# Editing a nanobody against a germin-like protein

The target was a germin-like protein from Pentapetalae, possibly a single domain of it. The site mixed hydrophobic side chains on strands with loops carrying prolines and histidines. The chemical problem was to cover an uneven, oily surface without leaving nearby polar groups buried and unpaired.

Each structure here was modelled, and each verdict on binding was a prediction drawn from the modelled interface, not a measurement. Residues were numbered sequentially along each chain, without an antibody numbering scheme.

Target sequence: MNGKFCKDPKLVTPNDFSFEGLHIPKNTSNPIGFTVTPVNVEQLPGLNTLGISMVRFDYAPNGLNPPHTHPRGTEIQVVLEGTLNVGFVTSFPDNRLFSKVLNKGDVFVFPIGLVHFQNNVGGTHVVAIASLSS

Starting nanobody: QVQLQESGGGLVQAGGSLRLSCAASGSDFSNDTMGWYRQAPGKQREFVAISLLTLKFYAGSVKGRFTISRDNAKNTVYLQMNSLEPEDTAVYYCNVMEDHVHYWGQGTQVTVSA

Predicted complex (target, then binder):
């Protein structure tokens, strides 16, 4: 069963389970050309103990979400606008690169614990949405 | 304490080459992202090249001309800059990301004359 956040049941409303404004882009005028709009329990209290979260990514041309790991879970991502180069590197000792260029509507999975990245190699702004498990 | 020391900057004619080095101390960064950013006068700092494991990423404006490399035994990252253009004139900063914390060097000036 999904967990419940610790609010008095009499005070719970639909607003505890909704987040507004994910369509609003963040500014990508920064050194890496990449910004994140998170939707986790801090922004959406109803997610407390449910084991999922969501994020919006914005990438300027040449923008990069540099190689990194998620501490918590597998990520699944869909591209909503533009073209995005994505990939992950498998665990030691093989260290193999799995990469793909995603177009609008394409989906990619980043397995838990693996180093991964996303890079806008196109000339237009990229929007992607991802969900993470844990 | 993490410290980054850039070297190798200077004045060079267009078409020339330079090699930047960044020696890191205070931790072993073999499994951390290292890279180079640059800032031209009046412009925002921008990423140039980033490396982790077998992965290398370049800004579109330098791809094919610049090469990032690492010597993990020396805790050092390099930037080989070939076919330099006046537009490459900037202060170049070394960067390391350890445990999601960014560390920056003080920068080295690269000037490319026509």

At the start, the binder's CDR2 residues Leu52, Leu53, Leu55 and Phe57 together covered the target's Leu64, Pro67, Val89, Leu97, Val115, Phe117 and Asn119. Framework residues Tyr37 and Phe47 met the target loop around Pro31. Each design was made from the running best and compared with it.

## Serine in place of Thr33

Serine in place of Thr33, in CDR1, was likely an improvement. Both side chains hydrogen-bonded to the backbone of the target's Pro67, and the binder's Met97 now reached the target's Pro66. Shedding a methyl group while keeping the hydroxyl may have eased the fit against this loop. Ser33 was carried forward.

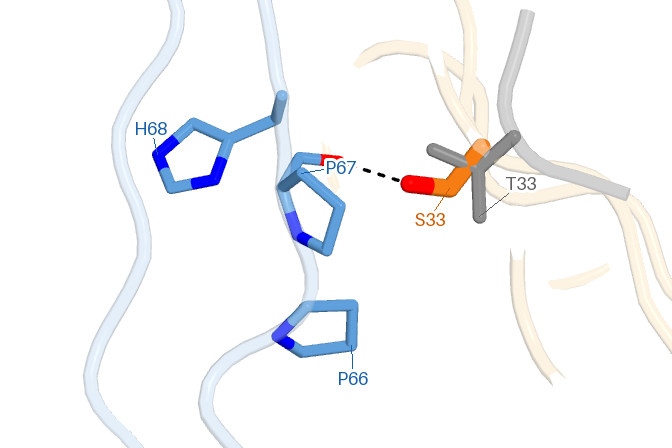
Serine in place of Thr33 beside Pro66, Pro67 and His68, with the old side chain gray, the new one orange and target residues blue. These views use one predicted model apiece and draw its polar contacts as dashes; only those that persist from model to model count as bonds in the text.

## Arginine in place of Leu55, isoleucine in place of Phe57

This variant was predicted to bind far less strongly than the running best, and no reliable complex emerged. Leu55 had lain against the target's Pro67, Val89 and Phe117, and Phe57 against Leu64, Pro67, Phe117 and Asn119. A charge on that oily patch and the loss of a broad ring were both plausible costs.

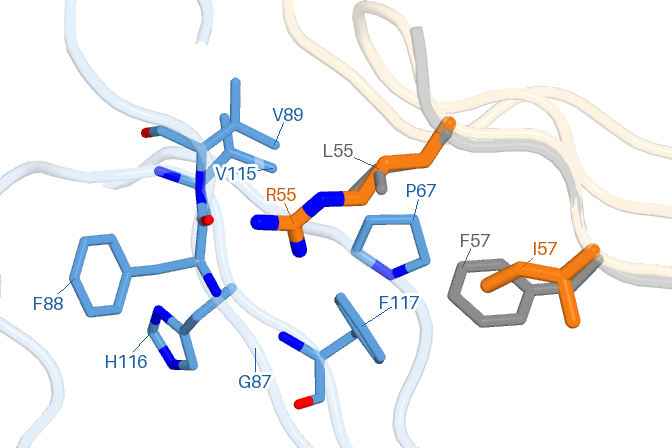
Arg55 and Ile57, laid onto the earlier pose, near the target's Pro67, Val89 and Phe117.

## Arginine in place of Ser33, tyrosine in place of Leu52

The pair had no clear predicted effect on binding. Arg33 kept the backbone hydrogen bond and leaned on the target's Pro66 and Pro67, while Tyr52 added Val89 to leucine's contacts with Pro67 and Val115. The pose shifted: the binder's Asn31 reached the target's Phe92 and Asn95, but Tyr37 and Leu53 lost their hold. Gains and losses apparently cancelled, and neither edit was kept.

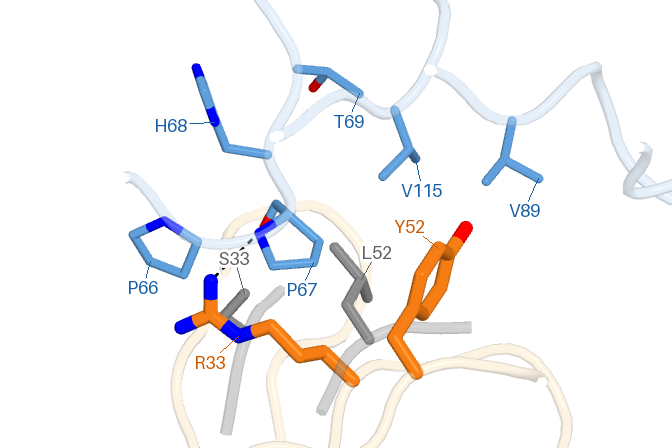
Arg33 and Tyr52 near the target's Pro66, Pro67, Val89 and Val115.

## Phenylalanine in place of Ser33

Carrying Phe33, the binder was probably far weaker than the running best, and the model could not place it convincingly. Phenylalanine had no side-chain donor for the backbone of the target's Pro67. Since arginine had been accommodated, the missing bond or the ring's rigidity seemed a better explanation than size alone.

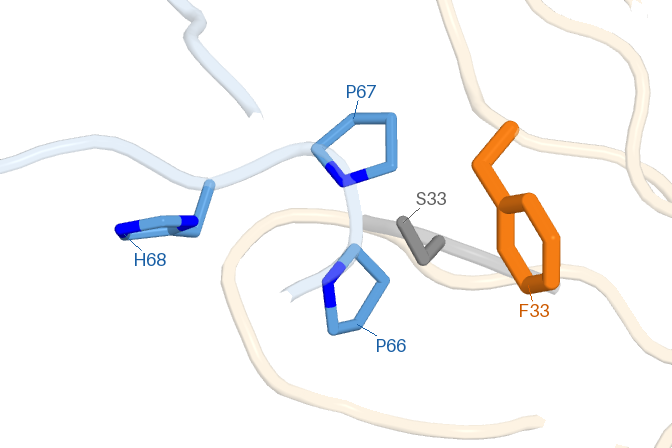
Phe33 beside the target's Pro66, Pro67 and His68.

## Arginine in place of Ser33, glycine in place of Phe57

These edits were likely a large setback, leaving the binding geometry uncertain. Arg33 had been tolerated alongside Tyr52, so suspicion fell on glycine, which removed the whole side chain covering the target's Leu64 and Phe117. Arginine might also have depended on its earlier partner.

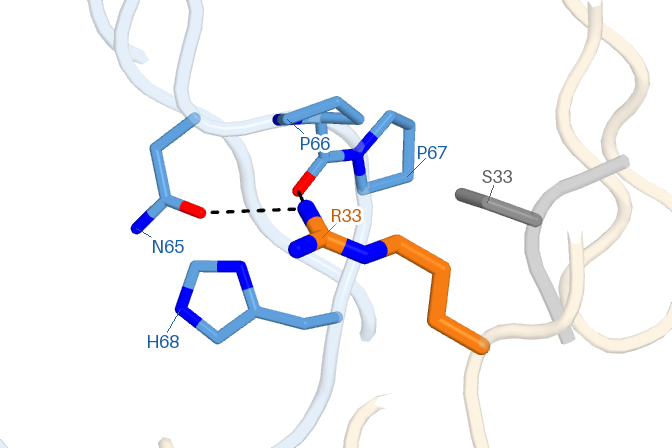
Arg33 near the target's Asn65, Pro66, Pro67 and His68.

## Tryptophan in place of Asn31, isoleucine in place of Leu55

The variant seemed, in the model, to bind less strongly than the running best. Neither residue at binder position 31 held a steady contact, and Ile55 met the target's Pro67, Val89 and Phe117 just as leucine had. The contacts did not explain the decline, though isoleucine's branch near the backbone may have fitted less well.

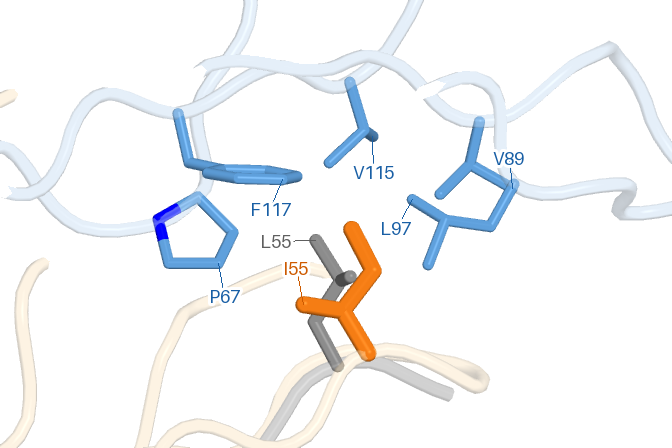
Ile55 among the target's Pro67, Val89 and Phe117.

## Phenylalanine in place of Leu52, tryptophan in place of Phe57

The prediction for this pair was strongly unfavorable, with no dependable pose. Both edits enlarged side chains that had rested on the target's Pro67, and so may have crowded it. Tyrosine had fitted at position 52 in a shifted pose, so a ring there was not excluded in itself.

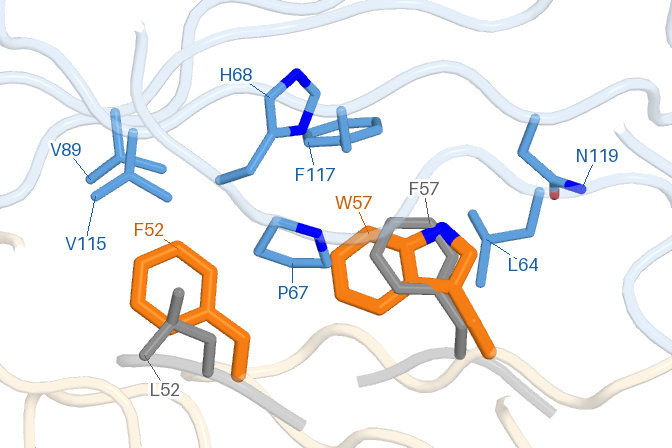
Phe52 and Trp57 near the target's Leu64, Pro67, Val115 and Phe117.

## Proline in place of Asn31, isoleucine in place of Leu55

With these edits the binder was probably far weaker than the running best, and its placement was unresolved. Ile55 had kept its target contacts when paired with Trp31, which pointed to proline for the further decline. Although Asn31 had no steady target partner, restricting its backbone could have distorted CDR1 near Ser33.

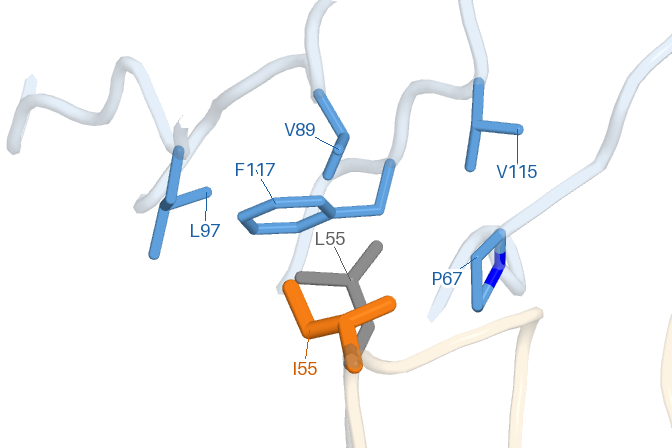
Ile55, laid onto the earlier pose, near the target's Pro67, Val89 and Phe117.

## Leucine in place of Phe57, threonine in place of Met97

Together these were likely a wash. Leu57 held the target's Pro67 and Phe117 but fell short of Leu64 and Asn119, while Thr97, in CDR3, kept Pro66 and lost His68. New contacts from the binder's Ile50 to Pro67 and Thr54 to Asn95 may have compensated. The running best stayed unchanged.

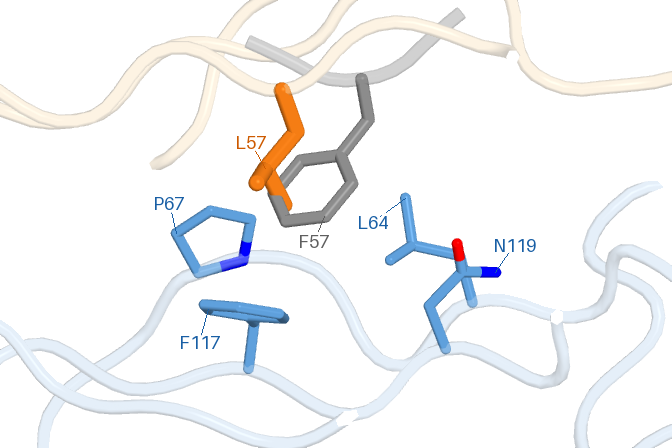
Leu57 with the target's Leu64, Pro67, Phe117 and Asn119.

## Asparagine in place of Leu55, glutamate in place of Phe57

Modelling suggested that this variant bound far less strongly than the running best, and gave no trustworthy arrangement. An amide and a carboxylate replaced the hydrocarbon covering the target's Pro67, Val89 and Phe117. Stripping water from such groups would be costly on a patch offering little in return.

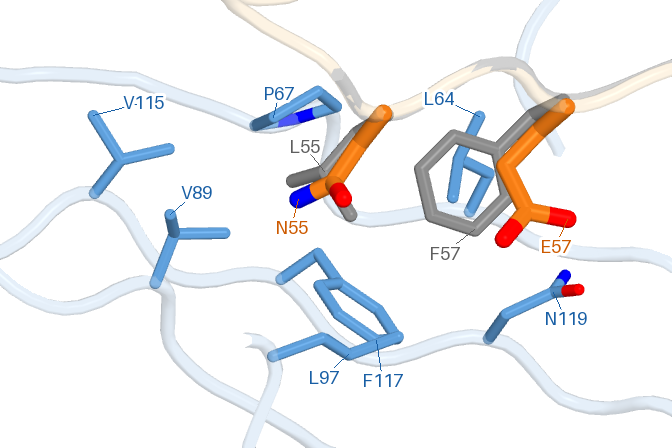
Asn55 and Glu57, laid onto the earlier pose, near the target's Pro67, Val89 and Phe117.

## Aspartate in place of both Ser33 and Leu52

The computed effect was strongly unfavorable, and the complex was poorly defined. Charged aspartate could not donate serine's hydrogen bond to the target's Pro67 backbone, and it was a poor substitute for leucine against Pro67 and Val115. Either mismatch could have been responsible.

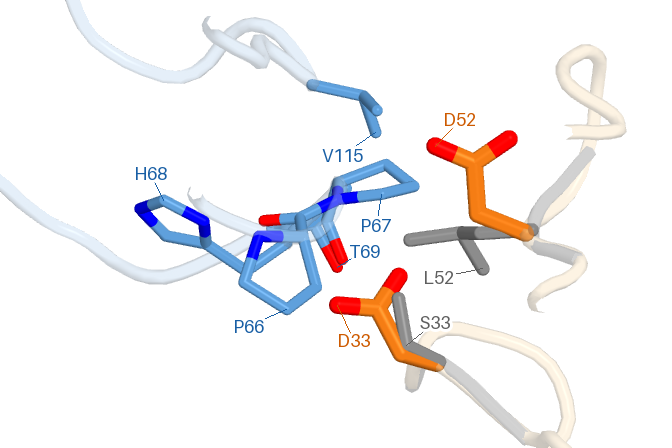
Asp33 and Asp52, laid onto the earlier pose, near the target's Pro67, His68 and Val115.

## Tyrosine in place of Met97, asparagine in place of His102

Carrying these CDR3 edits, the binder was probably stronger than the running best. Tyr97 preserved methionine's contacts with the target's Pro66 and His68 and added a hydrogen bond to Asn65, while the binder's His100 gained the target's Phe34. A ring tipped with a hydroxyl plausibly suited this partly polar loop. Position 102 had no steady contact before or after, but its contribution could not be separated. Both edits were carried forward.

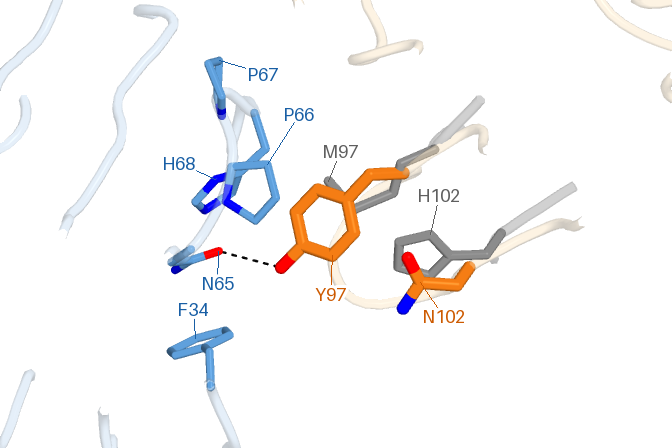
Tyr97 and Asn102, with the target's Phe34, Asn65, Pro66 and His68.

## Glutamate in place of Leu52, arginine in place of Tyr97

This pair was likely a major setback, and the model settled on no credible pose. Glutamate put a charge where leucine had covered the target's Pro67 and Val115, and arginine removed the ring lying against Pro66 and His68. The blame could not be divided.

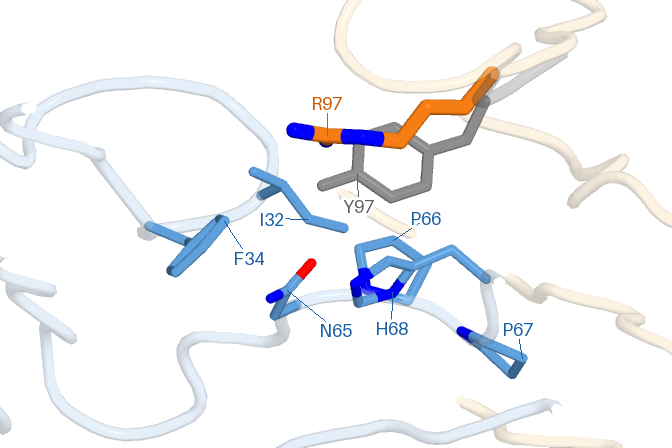
Arg97, laid onto the earlier pose, near the target's Asn65, Pro66 and His68.

## Histidine in place of Leu55, valine in place of Phe57

This design was expected to bind far less strongly than the running best, with no convincing docked structure. Histidine brought polar nitrogens to the target's Val89, Leu97 and Phe117, and valine was probably too short to span Leu64, Pro67 and Phe117 as the ring had.

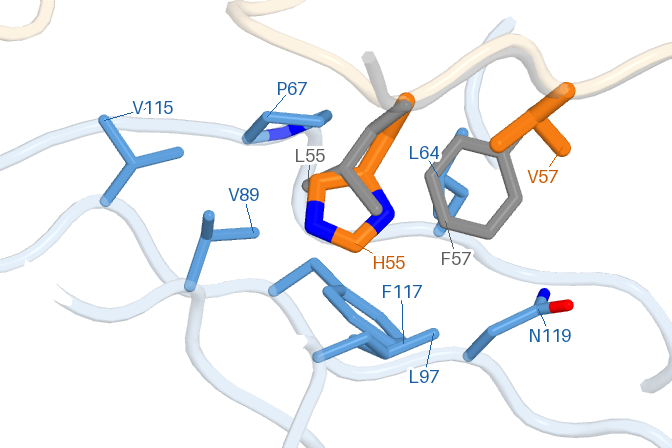
His55 and Val57, laid onto the earlier pose, near the target's Leu64, Pro67, Val89 and Phe117.

## Phenylalanine in place of Leu55

This single edit was predicted to be unfavorable. Phe55 touched the same target residues as leucine: Pro67, Val89, Leu97 and Phe117. Elsewhere contacts were traded, with the binder's Ile50 moving from Pro66 to Pro67, Trp104 replacing Tyr37 against Pro31, and Phe47 losing Ile32. The larger ring may have nudged the interface out of register, suggesting that shape mattered here as well as hydrophobicity.

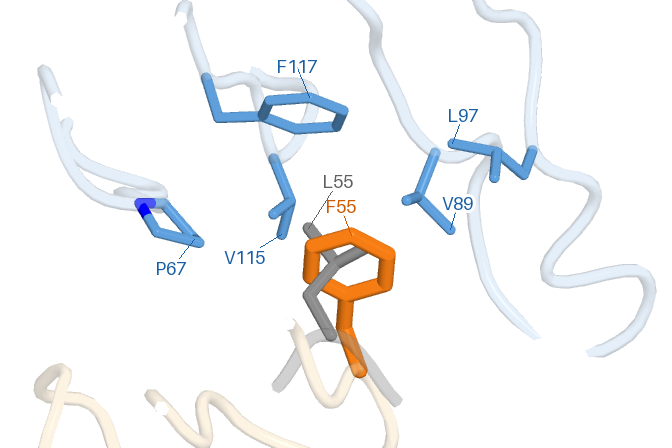
Phe55 among the target's Pro67, Val89, Leu97 and Phe117.

## Histidine in place of Phe57, arginine in place of Tyr97

With this pair the binder was probably much weaker than the running best, and could not be positioned reliably. Histidine offered a smaller, more polar ring to the target's Leu64, Pro67 and Phe117, while arginine again displaced the tyrosine bonded to Asn65. Neither edit was tested alone.

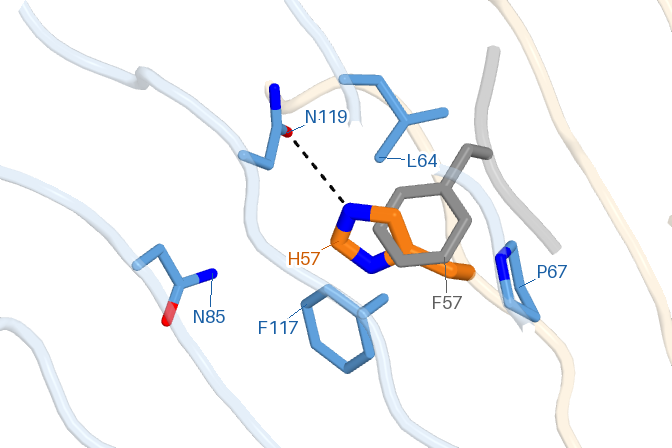
His57 near the target's Leu64, Pro67, Phe117 and Asn119.

## Tyrosine in place of His100, glutamate in place of Val101

These CDR3 edits were likely an improvement. His100 had touched the target's Phe34 and Val36, and Tyr100 reached the target's own Phe57 as well, plausibly because a larger ring covered that hydrophobic strand surface better. The binder's Asp99 gained a hydrogen bond to the target's His70, while Phe47 lost Leu64. Position 101 made no steady contact in either design, though an indirect effect remained possible. Both edits were carried forward.

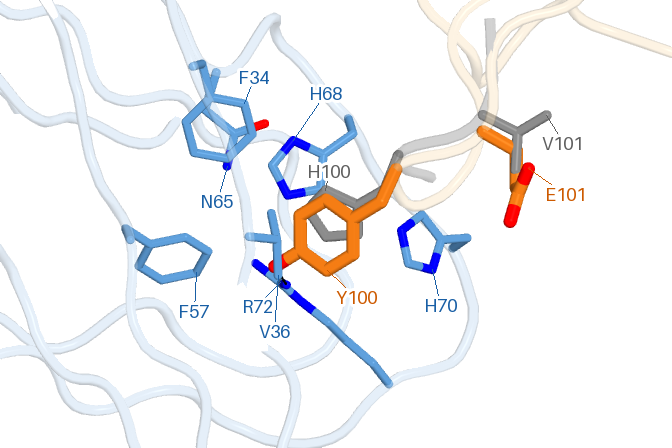
Tyr100 and Glu101, with the target's Phe34, Val36, Phe57 and His70.

## Leucine in place of Asp32, alanine in place of Ile50

The variant appeared, by prediction, to bind far less strongly than the running best. Ala50 lost isoleucine's contact with the target's Pro66, and the binder's Leu53 and Phe57 let go of Val89 and Asn119, despite some new contacts around the target's Ile32 and Leu64. A gap beside Pro66 may have loosened CDR2. Binder position 32 had no steady target partner either way, but leucine could have altered CDR1's shape.

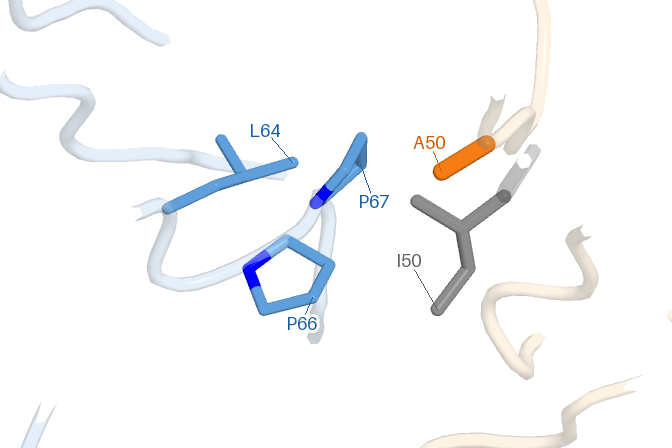
Ala50 near the target's Leu64, Pro66 and Pro67.

## What this target wanted

The best design overall carried Ser33, Tyr97, Tyr100, Glu101 and Asn102. It was predicted to bind far better than the start, with moderate confidence in the modelled interface.

Final nanobody: QVQLQESGGGLVQAGGSLRLSCAASGSDFSNDSMGWYRQAPGKQREFVAISLLTLKFYAGSVKGRFTISRDNAKNTVYLQMNSLEPEDTAVYYCNVYEDYENYWGQGTQVTVSA

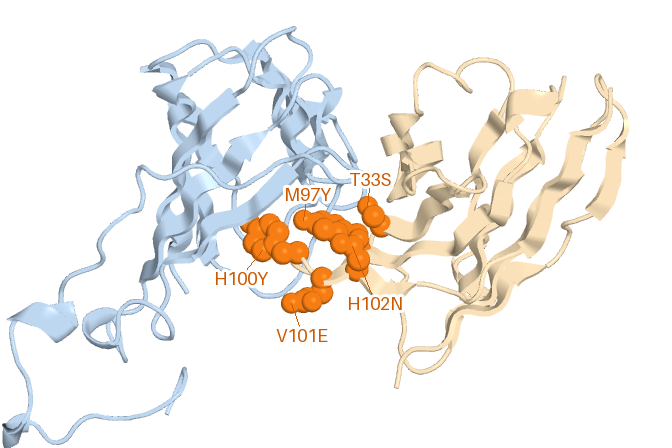
The final complex, with the target pale blue, the binder pale orange and side chains that differ from the start as orange spheres.

The predictions favored a hydrophobic CDR2 fitted around the target's Pro66, Pro67, Val89, Val115 and Phe117: Ile50, Leu52, Leu53, Leu55 and Phe57. Leucine was preferred at 55, even over phenylalanine. Tyrosine at 52 and leucine at 57 only broke even, each with a partner edit. The binder's Tyr37, Arg45 and Phe47 supported the interface at the target's Pro31 and Ile32.

Around that core, the predictions favored a small hydrogen-bond donor at binder position 33 for the Pro67 backbone. In CDR3 they favored tyrosine at 97 for the target's Asn65, Pro66 and His68, and tyrosine at 100 for its Phe34, Val36 and Phe57, with the binder's Asp99 bonding to His70. Each tyrosine arrived with a second edit, so their credit remained an inference.

The predictions disfavored phenylalanine at 33. They also went against designs with acids at 33 or 52, polar or charged residues at 55 or 57, very small or oversized residues at 57, arginine at 97, alanine at 50 or proline at 31, although all of these came from paired edits.